Nanobody mutations against a rhodanese domain-containing protein

Our target is a rhodanese domain-containing protein from Eubacteriales, or possibly one domain of it: MREEKLLNYLKTSCHGRENRKSGRELARTLGIHVKDLQKLVKRLRKKKKPIASDQYGYYYAATAAELCDSMDFLQGMADGLMEDIRNMRGSLNSYREKEGEQNG

Our starting nanobody is: QVQLVESGGGLVQPGGSLRLSCAASGFPISSYRMSWVRQAPGEGFEWVSSISRYGVVVDGDSAKGRFTTSRDDAKNTLYLQMSNLQPEDTGVYYCATAKYLGGGYEYDSWGQGTQVTVSS

Here is the predicted structure of the unmutated complex.
Amino acid sequence: MREEKLLNYLKTSCHGRENRKSGRELARTLGIHVKDLQKLVKRLRKKKKPIASDQYGYYYAATAAELCDSMDFLQGMADGLMEDIRNMRGSLNSYREKEGEQNG
Amino acid sequence: QVQLVESGGGLVQPGGSLRLSCAASGFPISSYRMSWVRQAPGEGFEWVSSISRYGVVVDGDSAKGRFTTSRDDAKNTLYLQMSNLQPEDTGVYYCATAKYLGGGYEYDSWGQGTQVTVSS
């Protein structure tokens, strides 16, 4: 129900990048919390709905190019997280040296 | 180390054709959004076209109907096939990796550029 409401609203009022709406505005419009909105978007994407997003909001992608841009944006966030993990992994050496690699 | 090297530029008469190449090393070209950008003498940079990592091509106004962007993943090379060239197309052509940031594109790695001159 909420998921279908979000999908219909995006298709009708947020069609295309120029009509993107912030998560705060969408959540207000649907009467839900922003975290619930994020969960609904995730479920719609699992169902292969072309729900695009960037730092300014969400929209229903009007073209393959718009969807690819949104995927690029999400990939940039994922790349940043992977870099953080790699940097954190480098810190493990100080613990291994102090603990003498007791697990190994 | 990431490196992009453009080639294929030169002097051509109006109405002529050129094929630009951008050879990438240090990364798989299919893992990044790639763009062609040009700079005319005394002008700023103008976006020409892009190809997403998923193979979707978007052309700028200057490229529509005349230029074709493609990618050969096996050769790790980006191409720009230009046809019906006009003096206004004169400039240095660069390839770059690009990121979409919601408000626009940001270019990370650049090649040295290749000169295209369209003149009688």
């Amino acid at each position: 129900m909420r998921e279908e409401k979000l999908l219909n609203y995006l298709k009708t009022s947020c069609h295309g990048r120029e009509n993107r709406k912030s998560g705060r505005e969408l959540a207000r419009t649907l009467g839900i919390h922003v975290k619930d909105l994020q969960k609904l978007v995730k479920r719609l994407r699992k169902k292969k709905k072309p729900i695009a997003s960037d730092q300014y909001g969400y929209y229903y992608a009007a073209t393959a190019a718009e969807l690819c841009d949104s995927m690029d944006f999400l990939q940039g966030m994922a790349d940043g997280l992977m870099e953080d993990i790699r940097n954190m992994r480098g810190s493990l050496n100080s613990y291994r040296e102090k603990e003498g690699e007791q697990n190994g | 180390q990431v490196q992009l090297v453009e080639s294929g530029g030169g002097l051509v008469q109006p109405g002529g054709s050129l094929r630009l190449s951008c050879a990438a090393s240090g990364f798989p070209i299919s893992s990044y959004r790639m763009s062609w950008v040009r700079q005319a003498p005394g002008e700023g940079f103008e976006w020409v076209s892009s190809i997403s990592r998923y193979g979707v091509v978007v052309d700028g106004d200057s490229a529509k109907g005349r230029f074709t962007t493609s990618r050969d993943d096996a050769k790790n090379t980006l191409y720009l096939q230009m046809s019906n060239l006009q003096p206004e197309d004169t400039g240095v052509y660069y390839c770059a990796t690009a990121k979409y940031l919601g408000g626009g594109y940001e270019y990370d790695s650049w090649g040295q550029g290749t000169q295209v001159t369209v003149s009688s």

The site to watch is a helical stretch of the target between A64 and G76, a mix of nonpolar, polar and acidic residues. Numbering runs sequentially along each chain, rather than by an antibody scheme. All structures are computed, and every effect on binding reflects a prediction model's judgment of the interface, not a measurement. Each trial is compared with the parent, the best design so far. We begin with a nanobody that the model cannot place reliably on the target.

Trial 1. We start with R33->H in the binder's CDR1 and Y100->W in its CDR3. With the parent unplaced, neither old residue has a known partner. Predicted affinity falls. A shorter, mostly neutral side chain at 33 and a larger ring at 100 still leave the position uncertain, so no contacts explain the drop.

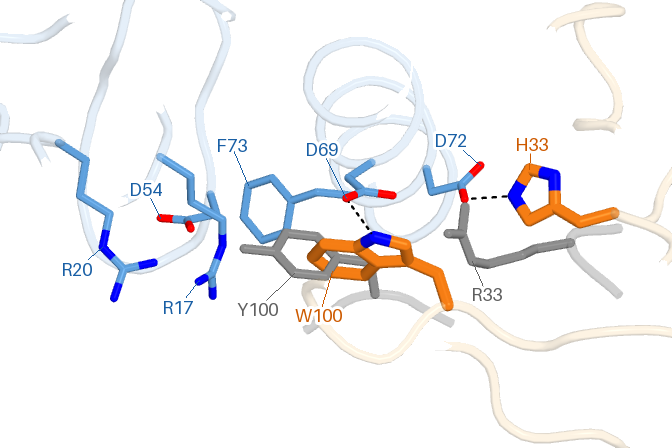
Y100->W and R33->H near target D69, D72 and F73, with old side chains gray, new ones orange and target residues blue. Throughout, dashed lines are the polar contacts of just the one model drawn; the discussion ignores those that don't recur across predictions.

Trial 2. Next come Y54->F in CDR2 and G102->D in CDR3, again at residues without established contacts. The pair is expected to hurt binding. One mutation removes a hydroxyl and the other puts a charge on a flexible loop, but with no dependable pose we cannot say which matters.

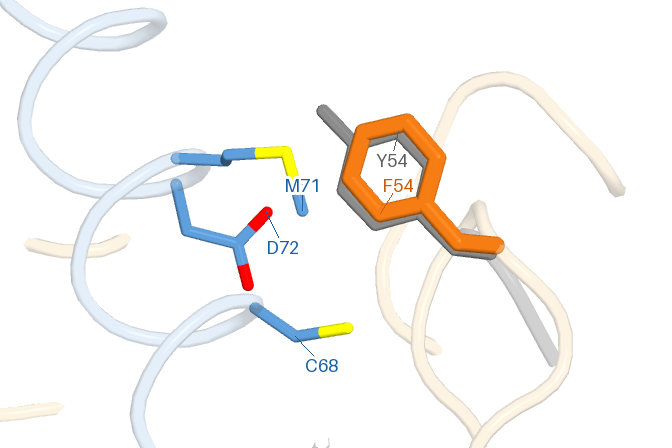
Y54->F beside target C68, M71 and D72.

Trial 3. Two tyrosines with no assigned partners change together, Y54->H and Y100->R. This variant is predicted to bind more weakly. Arginine might seem a natural match for an acidic helix, yet no trustworthy arrangement emerges.

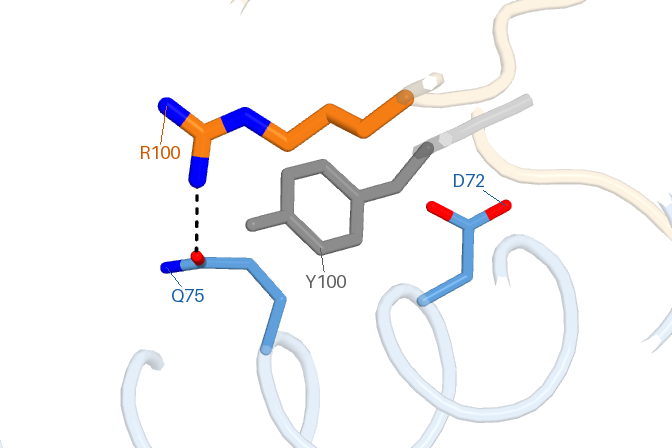
Y100->R near target D72 and Q75, with the old binder laid onto the new pose.

Trial 4. R33->H is now paired with S52->L in CDR2, where the serine also lacks known contacts. Predicted affinity is lower. Leucine adds nonpolar bulk, but the nanobody remains unsettled and the cause of the decline is unclear.

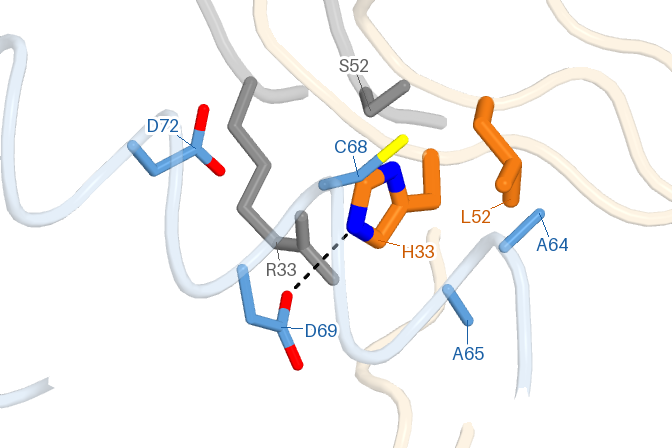
S52->L and R33->H near target A65, C68, D69 and D72.

Trial 5. G102->Y acts alone, replacing a CDR3 glycine that has no defined partner. It is predicted to diminish binding, and the placement stays uncertain. Lost backbone freedom could be the reason, though we have no contacts to support that idea.

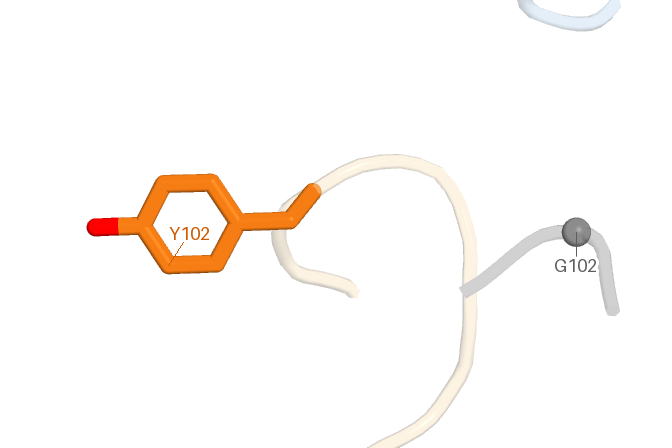
G102->Y with the old binder laid onto the new pose and no target residue close enough to draw.

Trial 6. Another single mutation, Y54->R, exchanges the still unplaced CDR2 ring for a long, positively charged chain. Predicted affinity drops. Again the model finds no convincing pose, which suggests that a positive charge here is not enough to engage the target's aspartates.

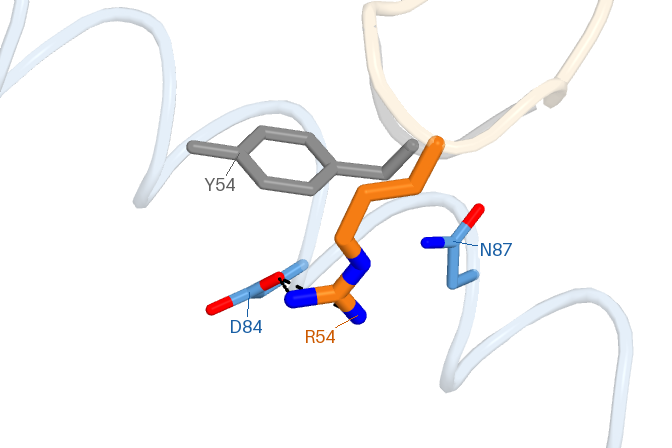
Y54->R near target D84 and N87, with the old binder laid onto the new pose.

Trial 7. We combine R33->N and Y54->W, neither old residue having a known contact. Predicted affinity rises, and this design becomes the parent. We now have a pose to read. The binder's W54 lies against target C68, M71 and Q75 and hydrogen-bonds to D72, while its N33 also hydrogen-bonds to D72. Tryptophan plausibly suits this spot because it offers both a broad nonpolar face and a ring NH for a carboxylate. This trial alone cannot divide the credit between the mutations.

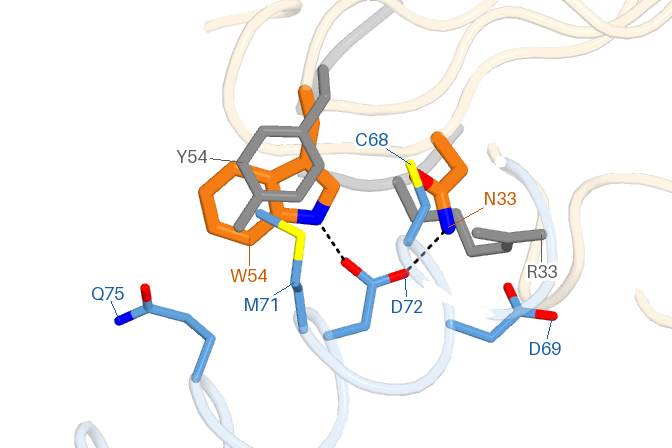
Y54->W and R33->N with target C68, D69, M71, D72 and Q75.

Trial 8. The mutations are V58->R in CDR2 and L101->M in CDR3. In the parent, V58 just grazes target A65, and L101 rests against A65 and C68. The variant is predicted to bind more weakly, and its pose becomes unreliable. A large charged group may suit the edge of this nonpolar patch poorly, or flexible methionine may fit less snugly than leucine.

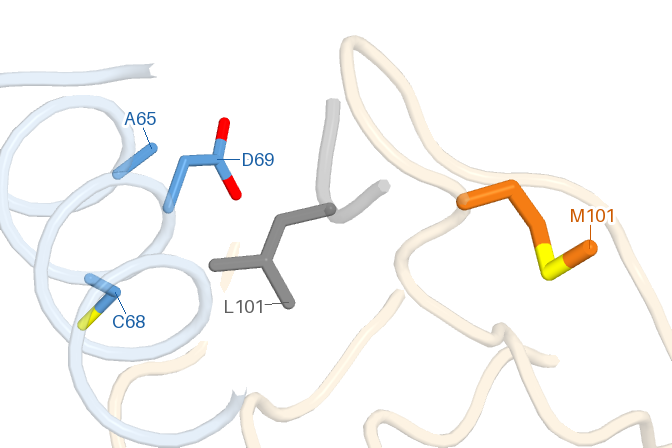
L101->M near target A65, C68 and D69, with the variant laid onto the parent's pose.

Trial 9. N33->K and W54->Y replace residues that both hydrogen-bond to target D72, with W54 also covering C68, M71 and Q75. Together they are expected to hurt, and the model no longer places the binder with confidence. Lysine could in principle pair with D72, but it may be too long, and tyrosine offers a smaller face.

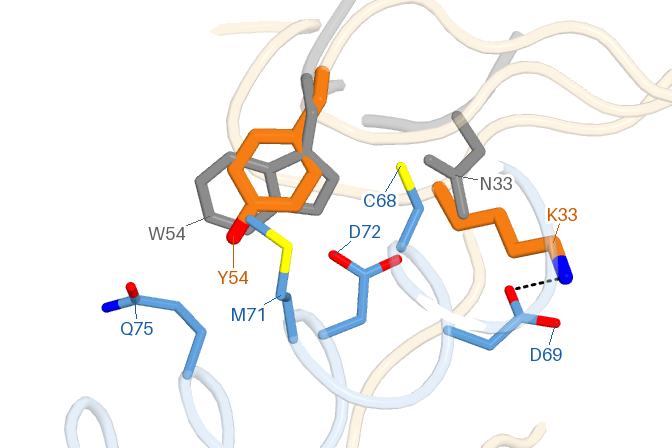
W54->Y and N33->K with target C68, D69, M71, D72 and Q75.

Trial 10. Here we make W54->K and V58->F. The tryptophan contacts target C68, M71, D72 and Q75, whereas the valine only brushes A65. Predicted affinity falls sharply, and no stable placement survives. Trading a broad ring for a thin charged chain is the likelier cause, although the bulkier residue at 58 may contribute.

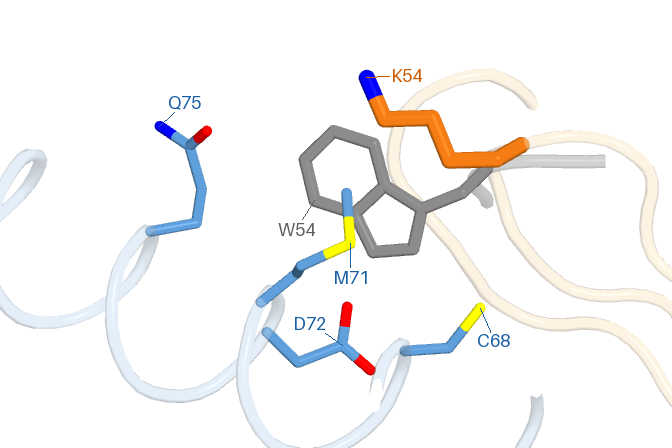
W54->K near target C68, M71, D72 and Q75, with the variant laid onto the parent's pose.

Trial 11. W54->Y now comes by itself, keeping N33 while replacing the ring that spans target C68, M71 and Q75 and bonds to D72. Predicted affinity is lower, and the pose is again in doubt. So N33 with tyrosine is not enough, and tryptophan itself matters. Its size and the position of its NH are probably hard to imitate, which fits the earlier results with phenylalanine, histidine, arginine and lysine.

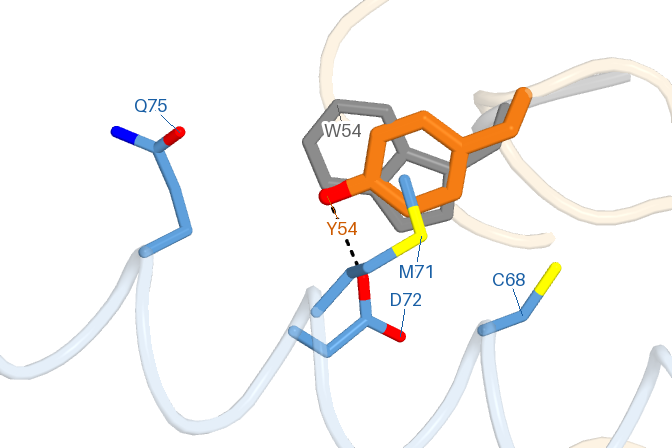
W54->Y beside target C68, M71, D72 and Q75.

Trial 12. We try R53->Y in CDR2 with L101->V in CDR3. R53 makes only glancing contact with target D72 and Q75, and L101 leans on A65 and C68. The pair is predicted to diminish binding greatly, leaving no credible pose. Removing a positive charge near D72 could be responsible, as could shortening the reach of residue 101.

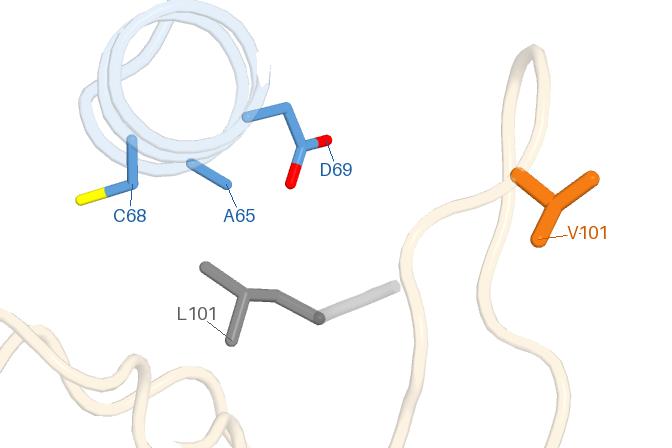
L101->V near target A65, C68 and D69, with the variant laid onto the parent's pose.

Trial 13. S52->F and V56->L enlarge two CDR2 residues that each touch target C68. This design is predicted to bind more tightly and takes over as the parent. F52 reaches A65 and C68, and L56 covers A64, A65 and C68. The pose shifts as well: the binder's L101 leaves A65 and C68, its R53 settles against Q75, and its Y100 meets D72 and F73. Alanines leave room on a helix surface, and the larger nonpolar side chains probably fill it, though we cannot credit either alone.

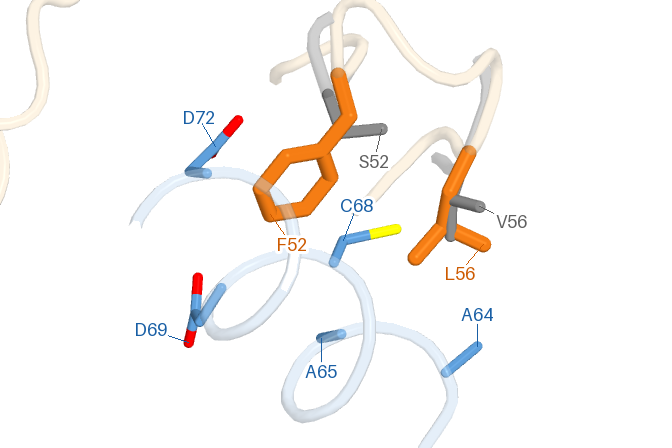
V56->L and S52->F with target A64, A65, C68, D69 and D72.

Trial 14. The next pair is F52->D and G103->V. F52 sits against target A65 and C68, while G103 in CDR3 lightly touches R17 and Q55. Predicted affinity is much lower, and the model cannot settle on a pose. Aspartate removes the ring and brings negative charge toward the target's D69 and D72, a likely mismatch. Valine may also restrict the loop.

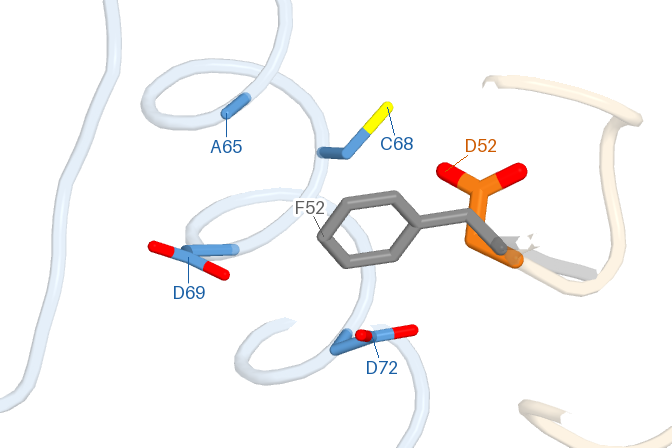
F52->D near target A65, C68, D69 and D72, with the variant laid onto the parent's pose.

Trial 15. F52->S and L56->W move the bulk within CDR2, where both old residues contact target A65 and C68, and L56 also reaches A64. The combination is expected to hurt. S52 keeps only C68, and W56 touches A64 and C68. The binder shifts, with L101 returning to A65 and making a backbone hydrogen bond to D69, while R53 loses its packing against Q75 and Y100 comes away from D72 and F73. A ring at 56 apparently cannot stand in for one at 52.

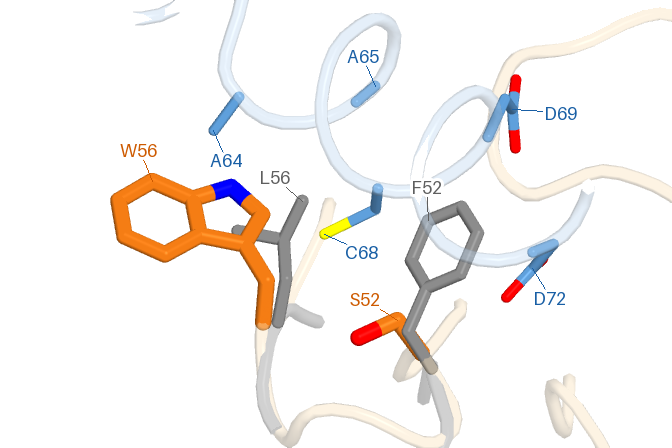
L56->W and F52->S with target A64, A65, C68, D69 and D72.

Trial 16. F52->Y adds just a hydroxyl to the ring that lies against target A65 and C68. It is predicted to boost binding strongly, giving us a new parent. Y52 keeps those contacts and now also touches D69 and hydrogen-bonds to it. Elsewhere, a backbone hydrogen bond from the binder's G102 to target Q55 disappears. The likely explanation for the gain is that tyrosine matches a boundary on the helix, with its ring on the nonpolar patch and its hydroxyl at the neighboring carboxylate.

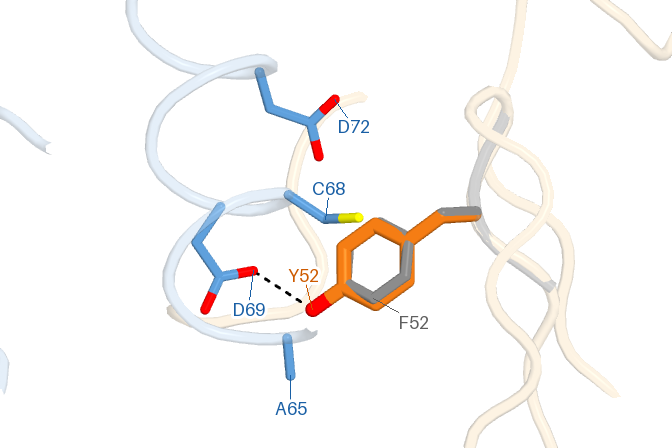
F52->Y with target A65, C68, D69 and D72.

Trial 17. Now we make R53->S and G102->P. In this parent, R53 forms a salt bridge with target D72 and lies along Q75, while G102 has no consistent partner. Predicted affinity falls steeply, and confidence in the pose goes with it. Serine has neither the charge nor the reach to replace that salt bridge, but proline's rigid backbone could also be costly.

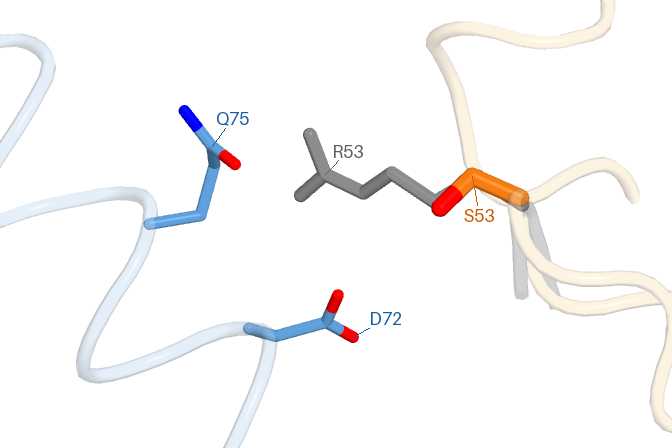
R53->S near target D72 and Q75, with the variant laid onto the parent's pose.

Trial 18. Y100->W accompanies G102->P in CDR3. Y100 rests on target D72 and F73, and G102 makes no lasting contact. The variant is predicted to bind more weakly. W100 keeps the same partners and P102 just skims Q55, so the contacts do not explain the decline. Because a pose survives with proline present, the larger loss in trial 17 probably owes much to removing R53.

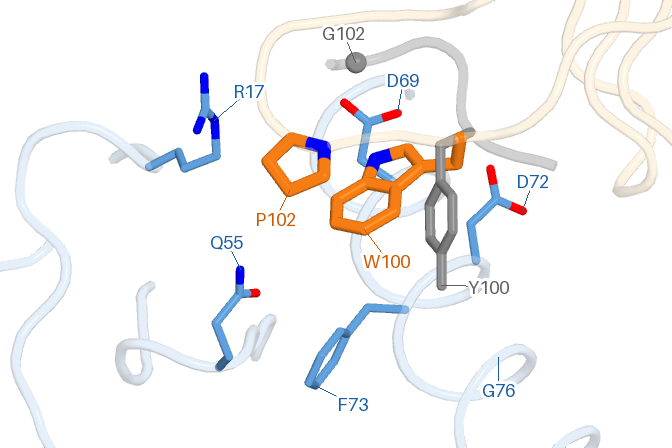
Y100->W and G102->P with target Q55, D69, D72 and F73 among the residues drawn.

Trial 19. Y52->V puts a short, branched side chain in place of the ring that contacts target A65, C68 and D69 and hydrogen-bonds to D69. Predicted affinity is far lower, with no reliable pose. Valine has less surface and no hydroxyl, so nonpolar character alone seems insufficient here, consistent with leucine's result in trial 4.

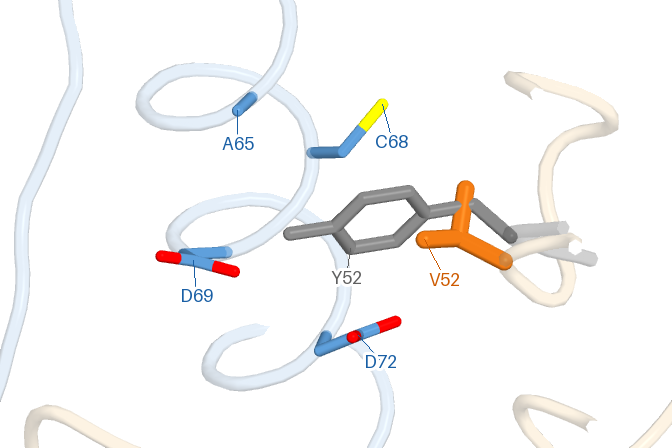
Y52->V beside target A65, C68, D69 and D72.

The best design overall comes from trial 16 and carries R33->N, S52->Y, Y54->W and V56->L. Its sequence is: QVQLVESGGGLVQPGGSLRLSCAASGFPISSYNMSWVRQAPGEGFEWVSSIYRWGLVVDGDSAKGRFTTSRDDAKNTLYLQMSNLQPEDTGVYYCATAKYLGGGYEYDSWGQGTQVTVSS

Its predicted affinity is far higher than that of the starting nanobody, although the modelled interface is only moderately confident.

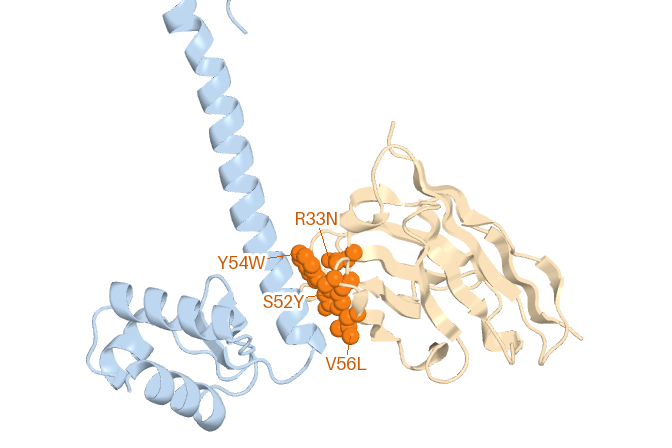
The whole final complex, with the target pale blue, the binder pale orange and side chains that differ from the start as orange spheres.

So what does this target want? The predictions favor a binder whose CDR2 covers the nonpolar face of the helix while supplying partners for its aspartates. The clearest preferences, each backed by single mutations, are tyrosine at binder position 52, covering target A65 and C68 and bonding to D69, and tryptophan at 54, covering C68, M71 and Q75 and bonding to D72.

The other positions were changed only in pairs, so their support is less direct. The favored design has a medium-sized nonpolar leucine at 56 over target A64, A65 and C68. Around target D72, it has a compact hydrogen-bond donor in N33, a long positive side chain in R53, and an aromatic ring in Y100 that also meets F73.

The predictions argue against small or acidic residues at 52, smaller rings or charged chains at 54, and giving up the arginine at 53. No variant that replaced the CDR3 glycines at 102 or 103 came out ahead, so those are best left flexible.